# Side-chain swaps in a minibinder against a DUF3237 protein

A tryptophan on one of the target's strands lies against an arginine and a lysine of the binder, at a site built largely from backbone pairing. The target is a DUF3237 domain-containing protein from leotiomyceta, and the binder is a 66-residue minibinder. All structures are predicted, and all outcomes are computed from them rather than measured.

Target sequence: MQVNCKAGLYDDAVPHGIRTAIPIVEGEFRGPRLNGRVINLGADWGLTDPRTNIFSADTRYQIQTYDGAWIYVRTSGASQPGGESHLRVVFETGDRRYYWLNSVVSVAVLNSVLDYEGGYWLQIDVWNLGKEWTETPWVNGTTA

Starting binder: HSLKIARIRIKIEFIKEVRVKRDGVETVKRVVVDSNLRVVDMSGDDDDEEVKRAAREAARELLRRF

Structure prediction before any mutation:
């Protein structure tokens, strides 16, 4: 019996390279103003450039704060020398409590980290390029 | 100075095709491996440890790229 393992179900040679679909199945997020869970409804449609073998992430997923706000997340960016990835991060939400995320311009560093059971988490540290609104500057009389 | 928005930790899955060649006949099994390198789903009813091992090794290799 000969056994060969190839790229998964969604690894396709496409005009831009090798496209790999990678489900995002769970997670958590913690920050000074942003805390909650990653929802099992997203994926990374990563791209490997066969000319360089560099992997680029291209994700869309959804997070929920512990107080119930829905926030959409999109990331993109490539692996770097030394094994980390650098990402552009975009947030989107209609929730008044987190509306300040819509104007945030963010970058992130992704690393794989080993947990105590010998598995891996992908850890993404997200940074604002500037300073976010402390309070959303609503136009007078506007409701979210 | 930069302000930290959040630390996000995620778990992913790897979907791997394992090609099994036996007596010149090739079949394809779909194996789902989690980021703890455990097989969490496999097509067909067979429990083939060599197929699972191959899928886990491929997932480990992809994890090294992160």
């Amino acid at each position: 019996m000969q056994v060969n393992c190839k790229a998964g179900l969604y690894d396709d040679a496409v005009p831009h390279g090798i496209r790999t679909a990678i489900p995002i199945v769970e997670g958590e997020f913690r920050g000074p103003r942003l805390n909650g869970r990653v929802i099992n409804l997203g994926a990374d449609w990563g791209l490997t450039d066969p000319r360089t073998n560099i992997f680029s992430a291209d994700t869309r997923y959804q997070i929920q704060t512990y107080d119930g706000a829905w926030i959409y997340v999109r990331t993109s960016g490539a692996s770097q020398p030394g094994g980390e990835s650098h990402l552009r991060v975009v947030f989107e939400t209609g929730d008044r409590r987190y509306y300040w995320l819509n104007s945030v311009v963010s970058v992130a560093v992704l690393n794989s980290v080993l947990d105590y059971e010998g598995g891996y988490w992908l850890q993404i540290d997200v940074w604002n390029l500037g300073k976010e609104w402390t309070e959303t500057p609503w136009v007078n009389g506007t409701t979210a | 100075h930069s302000l930290k928005i959040a630390r996000i930790r995620i778990k992913i899955e790897f979907i791997k095709e394992v090609r099994v060649k036996r007596d010149g006949v090739e079949t394809v099994k779909r194996v789902v491996v989690d980021s703890n390198l455990r097989v969490v789903d496999m097509s067909g009813d067979d429990d083939d440890e060599e197929v699972k091992r191959a899928a886990r090794e491929a997932a480990r290799e992809l994890l090294r790229r992160f």

That tryptophan is target W121. The binder's long first strand pairs with the target segments around it and around target E26, then continues toward the target's N-terminus. Swaps always refer to the binder, and each trial is compared with the parent, the best design so far.

## 1. K4R and A6L

The score is essentially unchanged, and the parent stays. Arginine preserves the lysine's salt bridge to target D125 and its contact with W127. Leucine adds nonpolar contacts with target F29, L34, F91 and V126, but binder I5 and I8 each lose a contact, which may offset the gain.

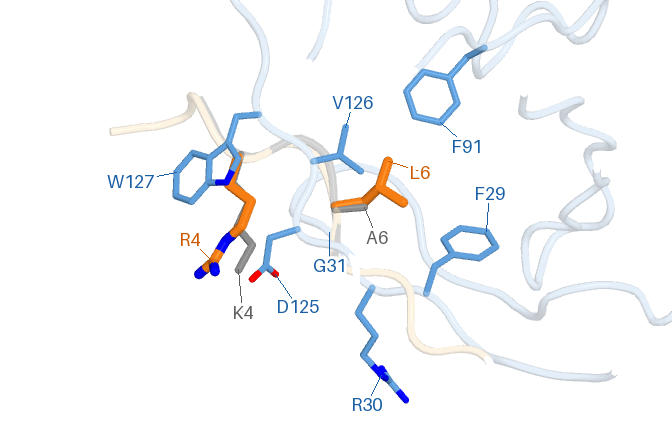
K4R and A6L near target F29, F91, D125 and W127, with old side chains gray, new ones orange and target residues blue. Dashes in these pictures mark polar contacts in a single prediction; the text goes by what most predictions agree on, which may be fewer bonds.

## 2. R7E and I12E

The modelled interface deteriorates sharply, and no reliable pose emerges. In the parent, R7 forms a salt bridge with target D125, while I12 nestles against target I22, P23, I24 and L122. Charge repulsion at the first position or burial of an acid at the second could be responsible.

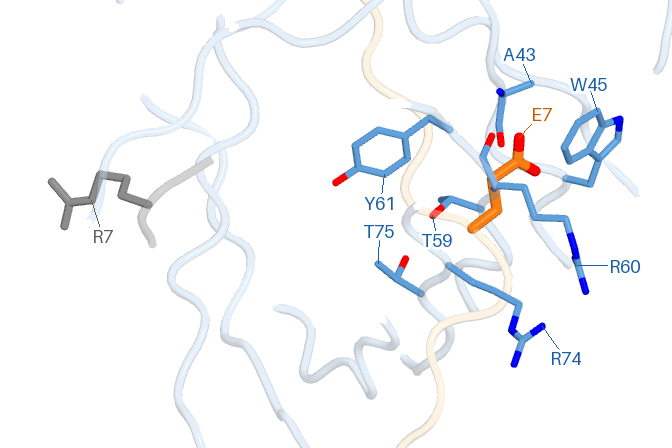
R7E, with the variant overlaid on the parent's pose and target W45, R60, Y61 and R74 drawn.

## 3. R7I and K11Y

This variant is inferior by the score. Both strand positions retain their backbone pairing but give up salt bridges, position 7 to target D125 and position 11 to D115. Tyrosine still lies against target E26 and W121 but lacks the lysine's hydrogen bond to the Y120 backbone. Either loss of charge may matter.

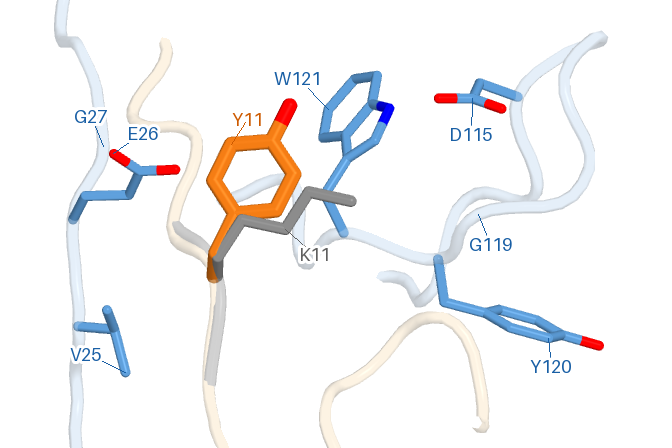
K11Y beside target E26, D115, Y120 and W121.

## 4. D48T and A55V

The modelled interface deteriorates. Binder D48, in a loop, only grazes target M1, and threonine makes no consistent contact. In the helix, valine brushes target C5 as lightly as alanine does. These small differences do not explain the decline.

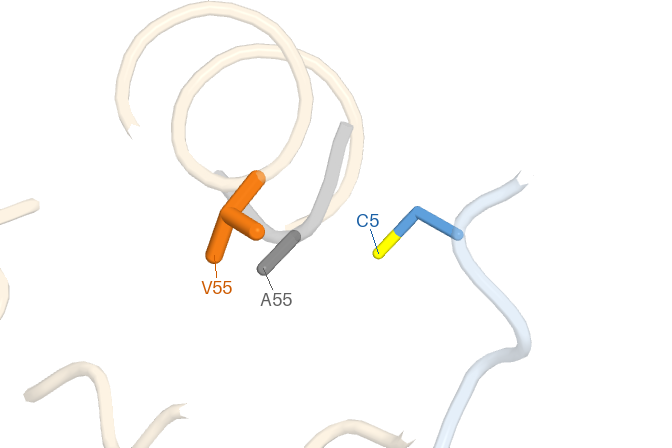
A55V beside target C5.

## 5. K4L and A6S

By the score, the variant is level with the parent, which is retained. Leucine still touches target D125 and W127 but cannot form the salt bridge. Serine adds hydrogen bonds to the backbone of target R30 and L34. Either the bridge is dispensable or the new bonds compensate.

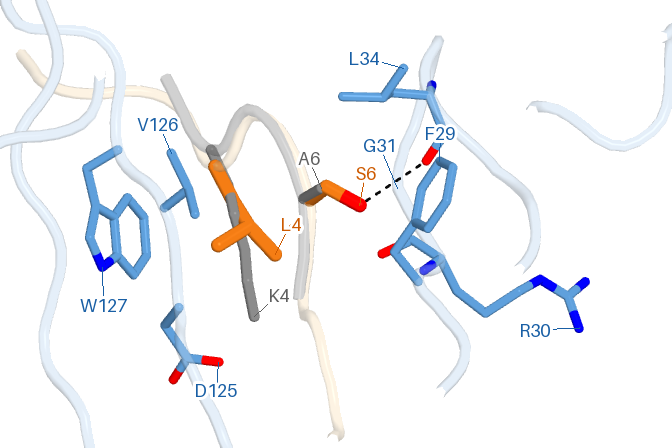
K4L and A6S near target R30, L34, D125 and W127.

## 6. K4Y and R30Y

No appreciable change in the score follows, so neither swap is kept. Y4 trades the salt bridge to target D125 for a hydrogen bond and still meets W127, suggesting that position 4 needs no charge. Binder position 30, on the second strand, loses its contact with target L9.

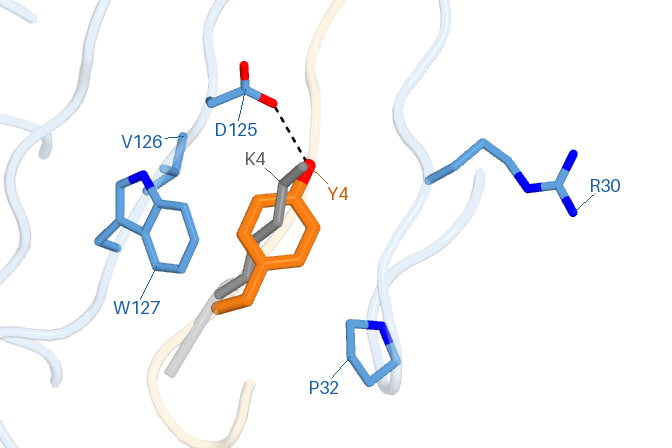
K4Y beside target D125 and W127.

## 7. I10L and I12E

The variant is far inferior by the score and has no dependable pose. The parent's I10 sits against target I24, V38 and L122, adjoining the nonpolar patch occupied by binder I12. Leucine preserves that chemistry and glutamate does not, so I12E, shared with trial 2, is the likelier cause.

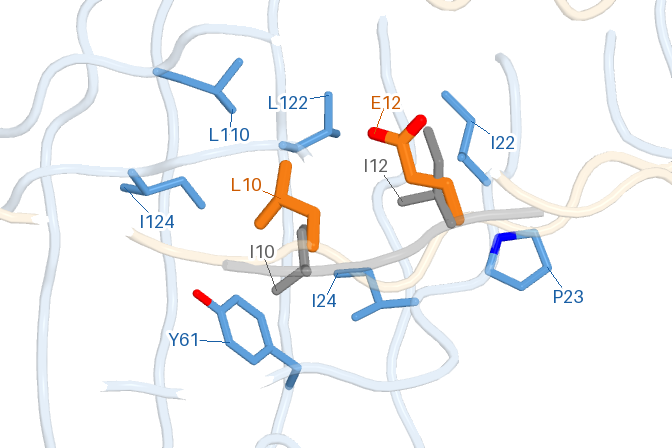
I10L and I12E overlaid on the parent's pose, near target I22, I24, Y61 and L122.

## 8. R7M and I8Y

A large deterioration of the modelled interface leaves the binder's placement uncertain. Methionine cannot bridge to target D125, although the uncharged isoleucine of trial 3 still allows a pose. Tyrosine may be too bulky or polar for the space that binder I8 fills against target F29 and V126, but its effect is not isolated.

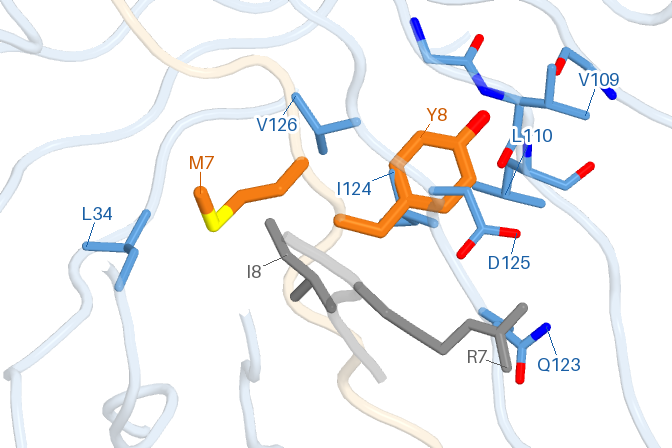
R7M and I8Y overlaid on the parent's pose, near target L34, I124, D125 and V126.

## 9. K4P and I12V

The modelled interface improves greatly, and this variant becomes the parent. Proline keeps the contact with target W127 and gives up D125. Valine, one carbon smaller than isoleucine, touches the same nonpolar patch, while binder L63 gains a backbone hydrogen bond to target S112. Proline might stiffen the start of the strand, or valine might fit more comfortably; the contacts do not settle it.

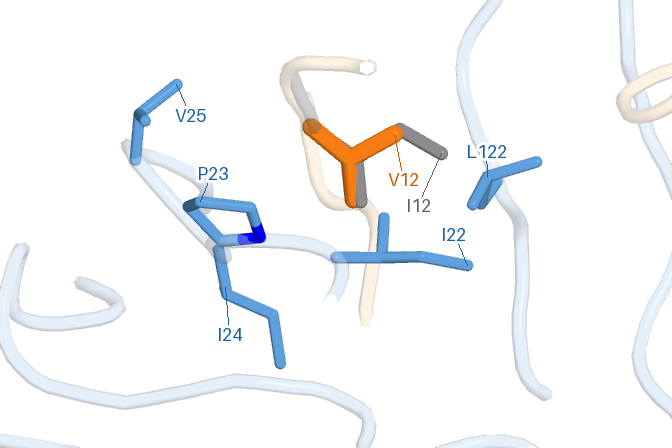
I12V against target I22, P23, I24 and L122.

## 10. K16F and L62M

Superior by the score, this pair is carried forward. Position 16 exchanges target C5 for G8 and L9, and methionine reaches L9 from the helix, where leucine has no stable contact. The strand pairing also shifts: binder I15 now bonds to target Y10, and binder E17 to target G8. Together, the two nonpolar side chains may stabilize this arrangement.

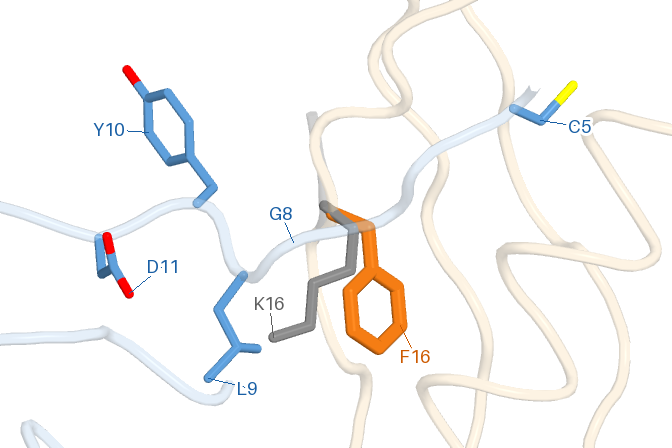
K16F near target C5, G8, L9 and Y10.

## 11. V12W and L63I

The result is markedly inferior by the score. Tryptophan touches target I22 and L122 but misses I24, which valine reaches. Isoleucine stays against target Y120 without the backbone bond to S112, and binder F66 loses target G83, L110 and L122. An oversized ring or a β-branched helix residue could be displacing the binder's C-terminus.

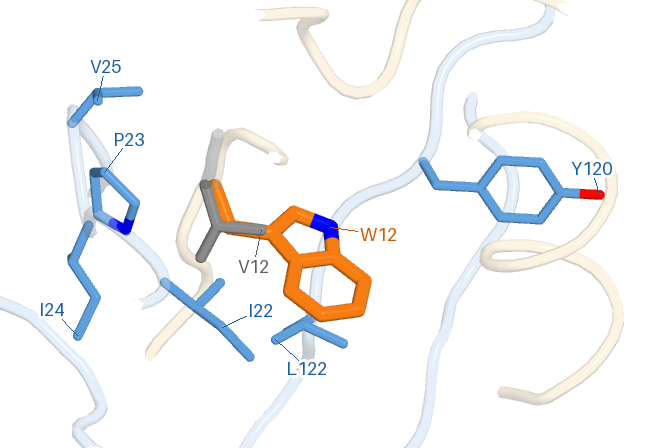
V12W near target I22, I24, Y120 and L122.

## 12. E13Y and V20H

The modelled interface holds steady, and the parent stands. Tyrosine keeps the glutamate's backbone bond to target P23 and contact with V25, adding packing against P23. Histidine meets target M1 and V3 where valine meets C5. Both strand positions appear tolerant.

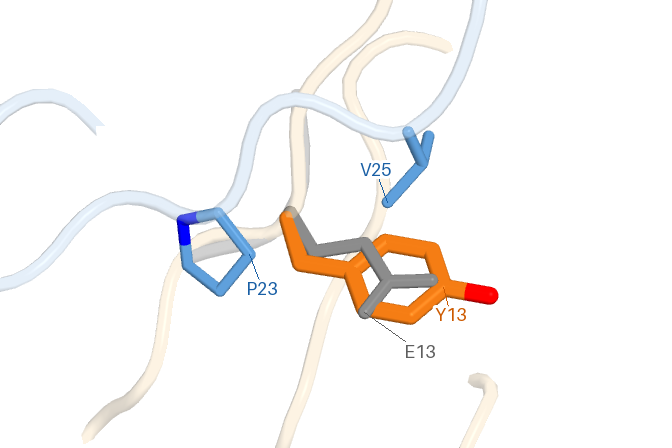
E13Y beside target P23 and V25.

## 13. F14M and K21A

These swaps make little difference to the score and are not retained. Methionine loses the phenylalanine's contact with target I22. Alanine preserves the bond to target N4, as expected for an interaction made through the backbone.

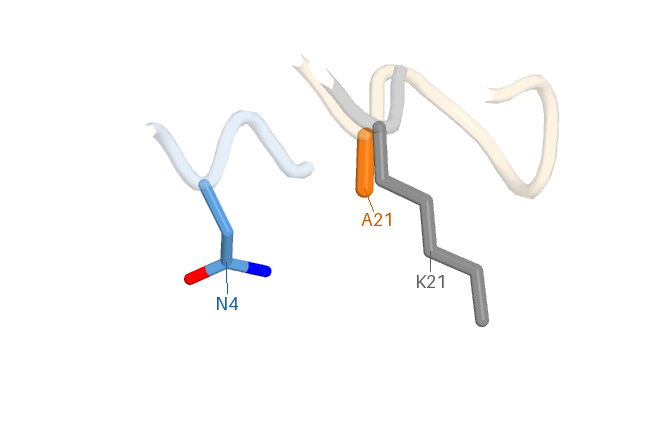
K21A beside target N4.

## 14. K11Y and R19M

The variant proves inferior by the score. Tyrosine again forfeits the salt bridge to target D115 and the hydrogen bond to Y120. Position 19 switches its backbone partner from target K6 to N4, and binder F16 leaves target G8 and L9. A second decline with K11Y points to the lysine's value, though the shifted strand may contribute.

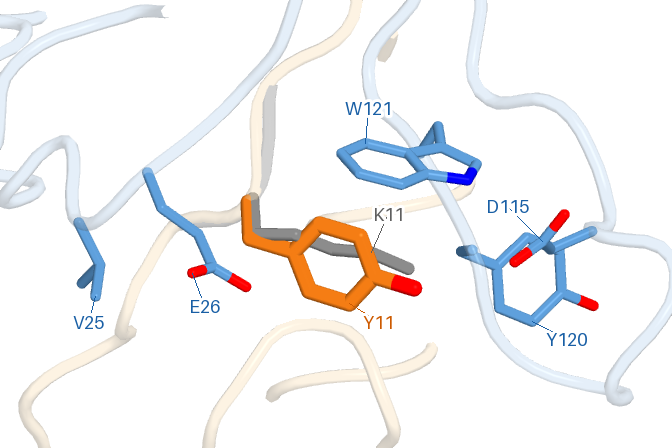
K11Y near target E26, D115, Y120 and W121.

## 15. V12G and R19D

Here the modelled interface deteriorates severely. Glycine loses the valine's packing against target I22, I24 and L122 and only skims P23 and V25, probably leaving a cavity and a looser strand. Aspartate pairs with target N4 instead of K6, so the loss cannot be assigned to glycine alone.

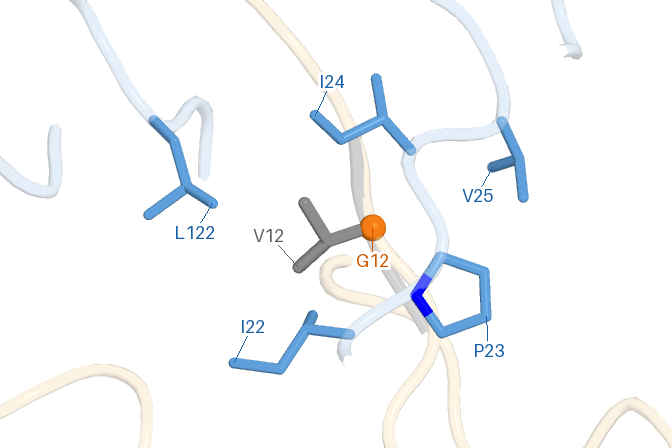
V12G near target I22, I24, V25 and L122.

## 16. I10L and E50M

The score is comparable to the parent's, and the parent remains. Leucine keeps target I24 and V38 while exchanging side-chain contact with L122 for Y61 and I124. Methionine rests against target V3 and C5, which glutamate hardly reaches. Tolerance of I10L further implicates I12E in trial 7.

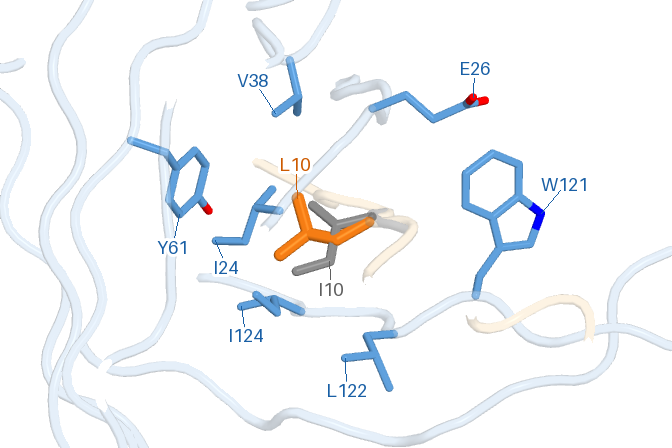
I10L among target I24, V38, Y61, L122 and I124.

## Final design

The best design is that of trial 10, carrying K4P, I12V, K16F and L62M. It is far superior to the start by the score, with a confidently predicted interface.

Final binder: HSLPIARIRIKVEFIFEVRVKRDGVETVKRVVVDSNLRVVDMSGDDDDEEVKRAAREAAREMLRRF

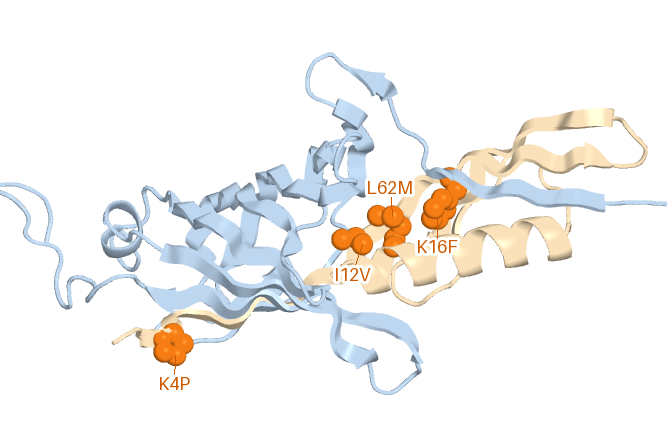
The final complex, with the target pale blue, the binder pale orange and the changed side chains as orange spheres.

## What the target wants from a binder

The predictions favor a long, backbone-paired strand with alternating side-chain chemistry. On one face, aliphatic residues at binder positions 8, 10 and 12 cover target F29, V126, I24, I22 and L122. Position 12 appears especially selective: valine or isoleucine suits it, whereas every variant with glutamate, tryptophan or glycine there fares far worse. On the other face, binder R7 and K11 complement target D125 and D115, and binder R9 lies against target W121.

The predictions also favor P4 together with V12, and F16 together with M62 around target L9. Binder L63 and F66 add nonpolar contacts with target Y120 and L122, respectively. Positions 4, 6, 13, 14, 20 and 21 appear more permissive. Although the evidence comes from paired swaps, it argues against removing the positive charges at 7 and 11, placing tyrosine at 8, or putting a charged, bulky or absent side chain at 12.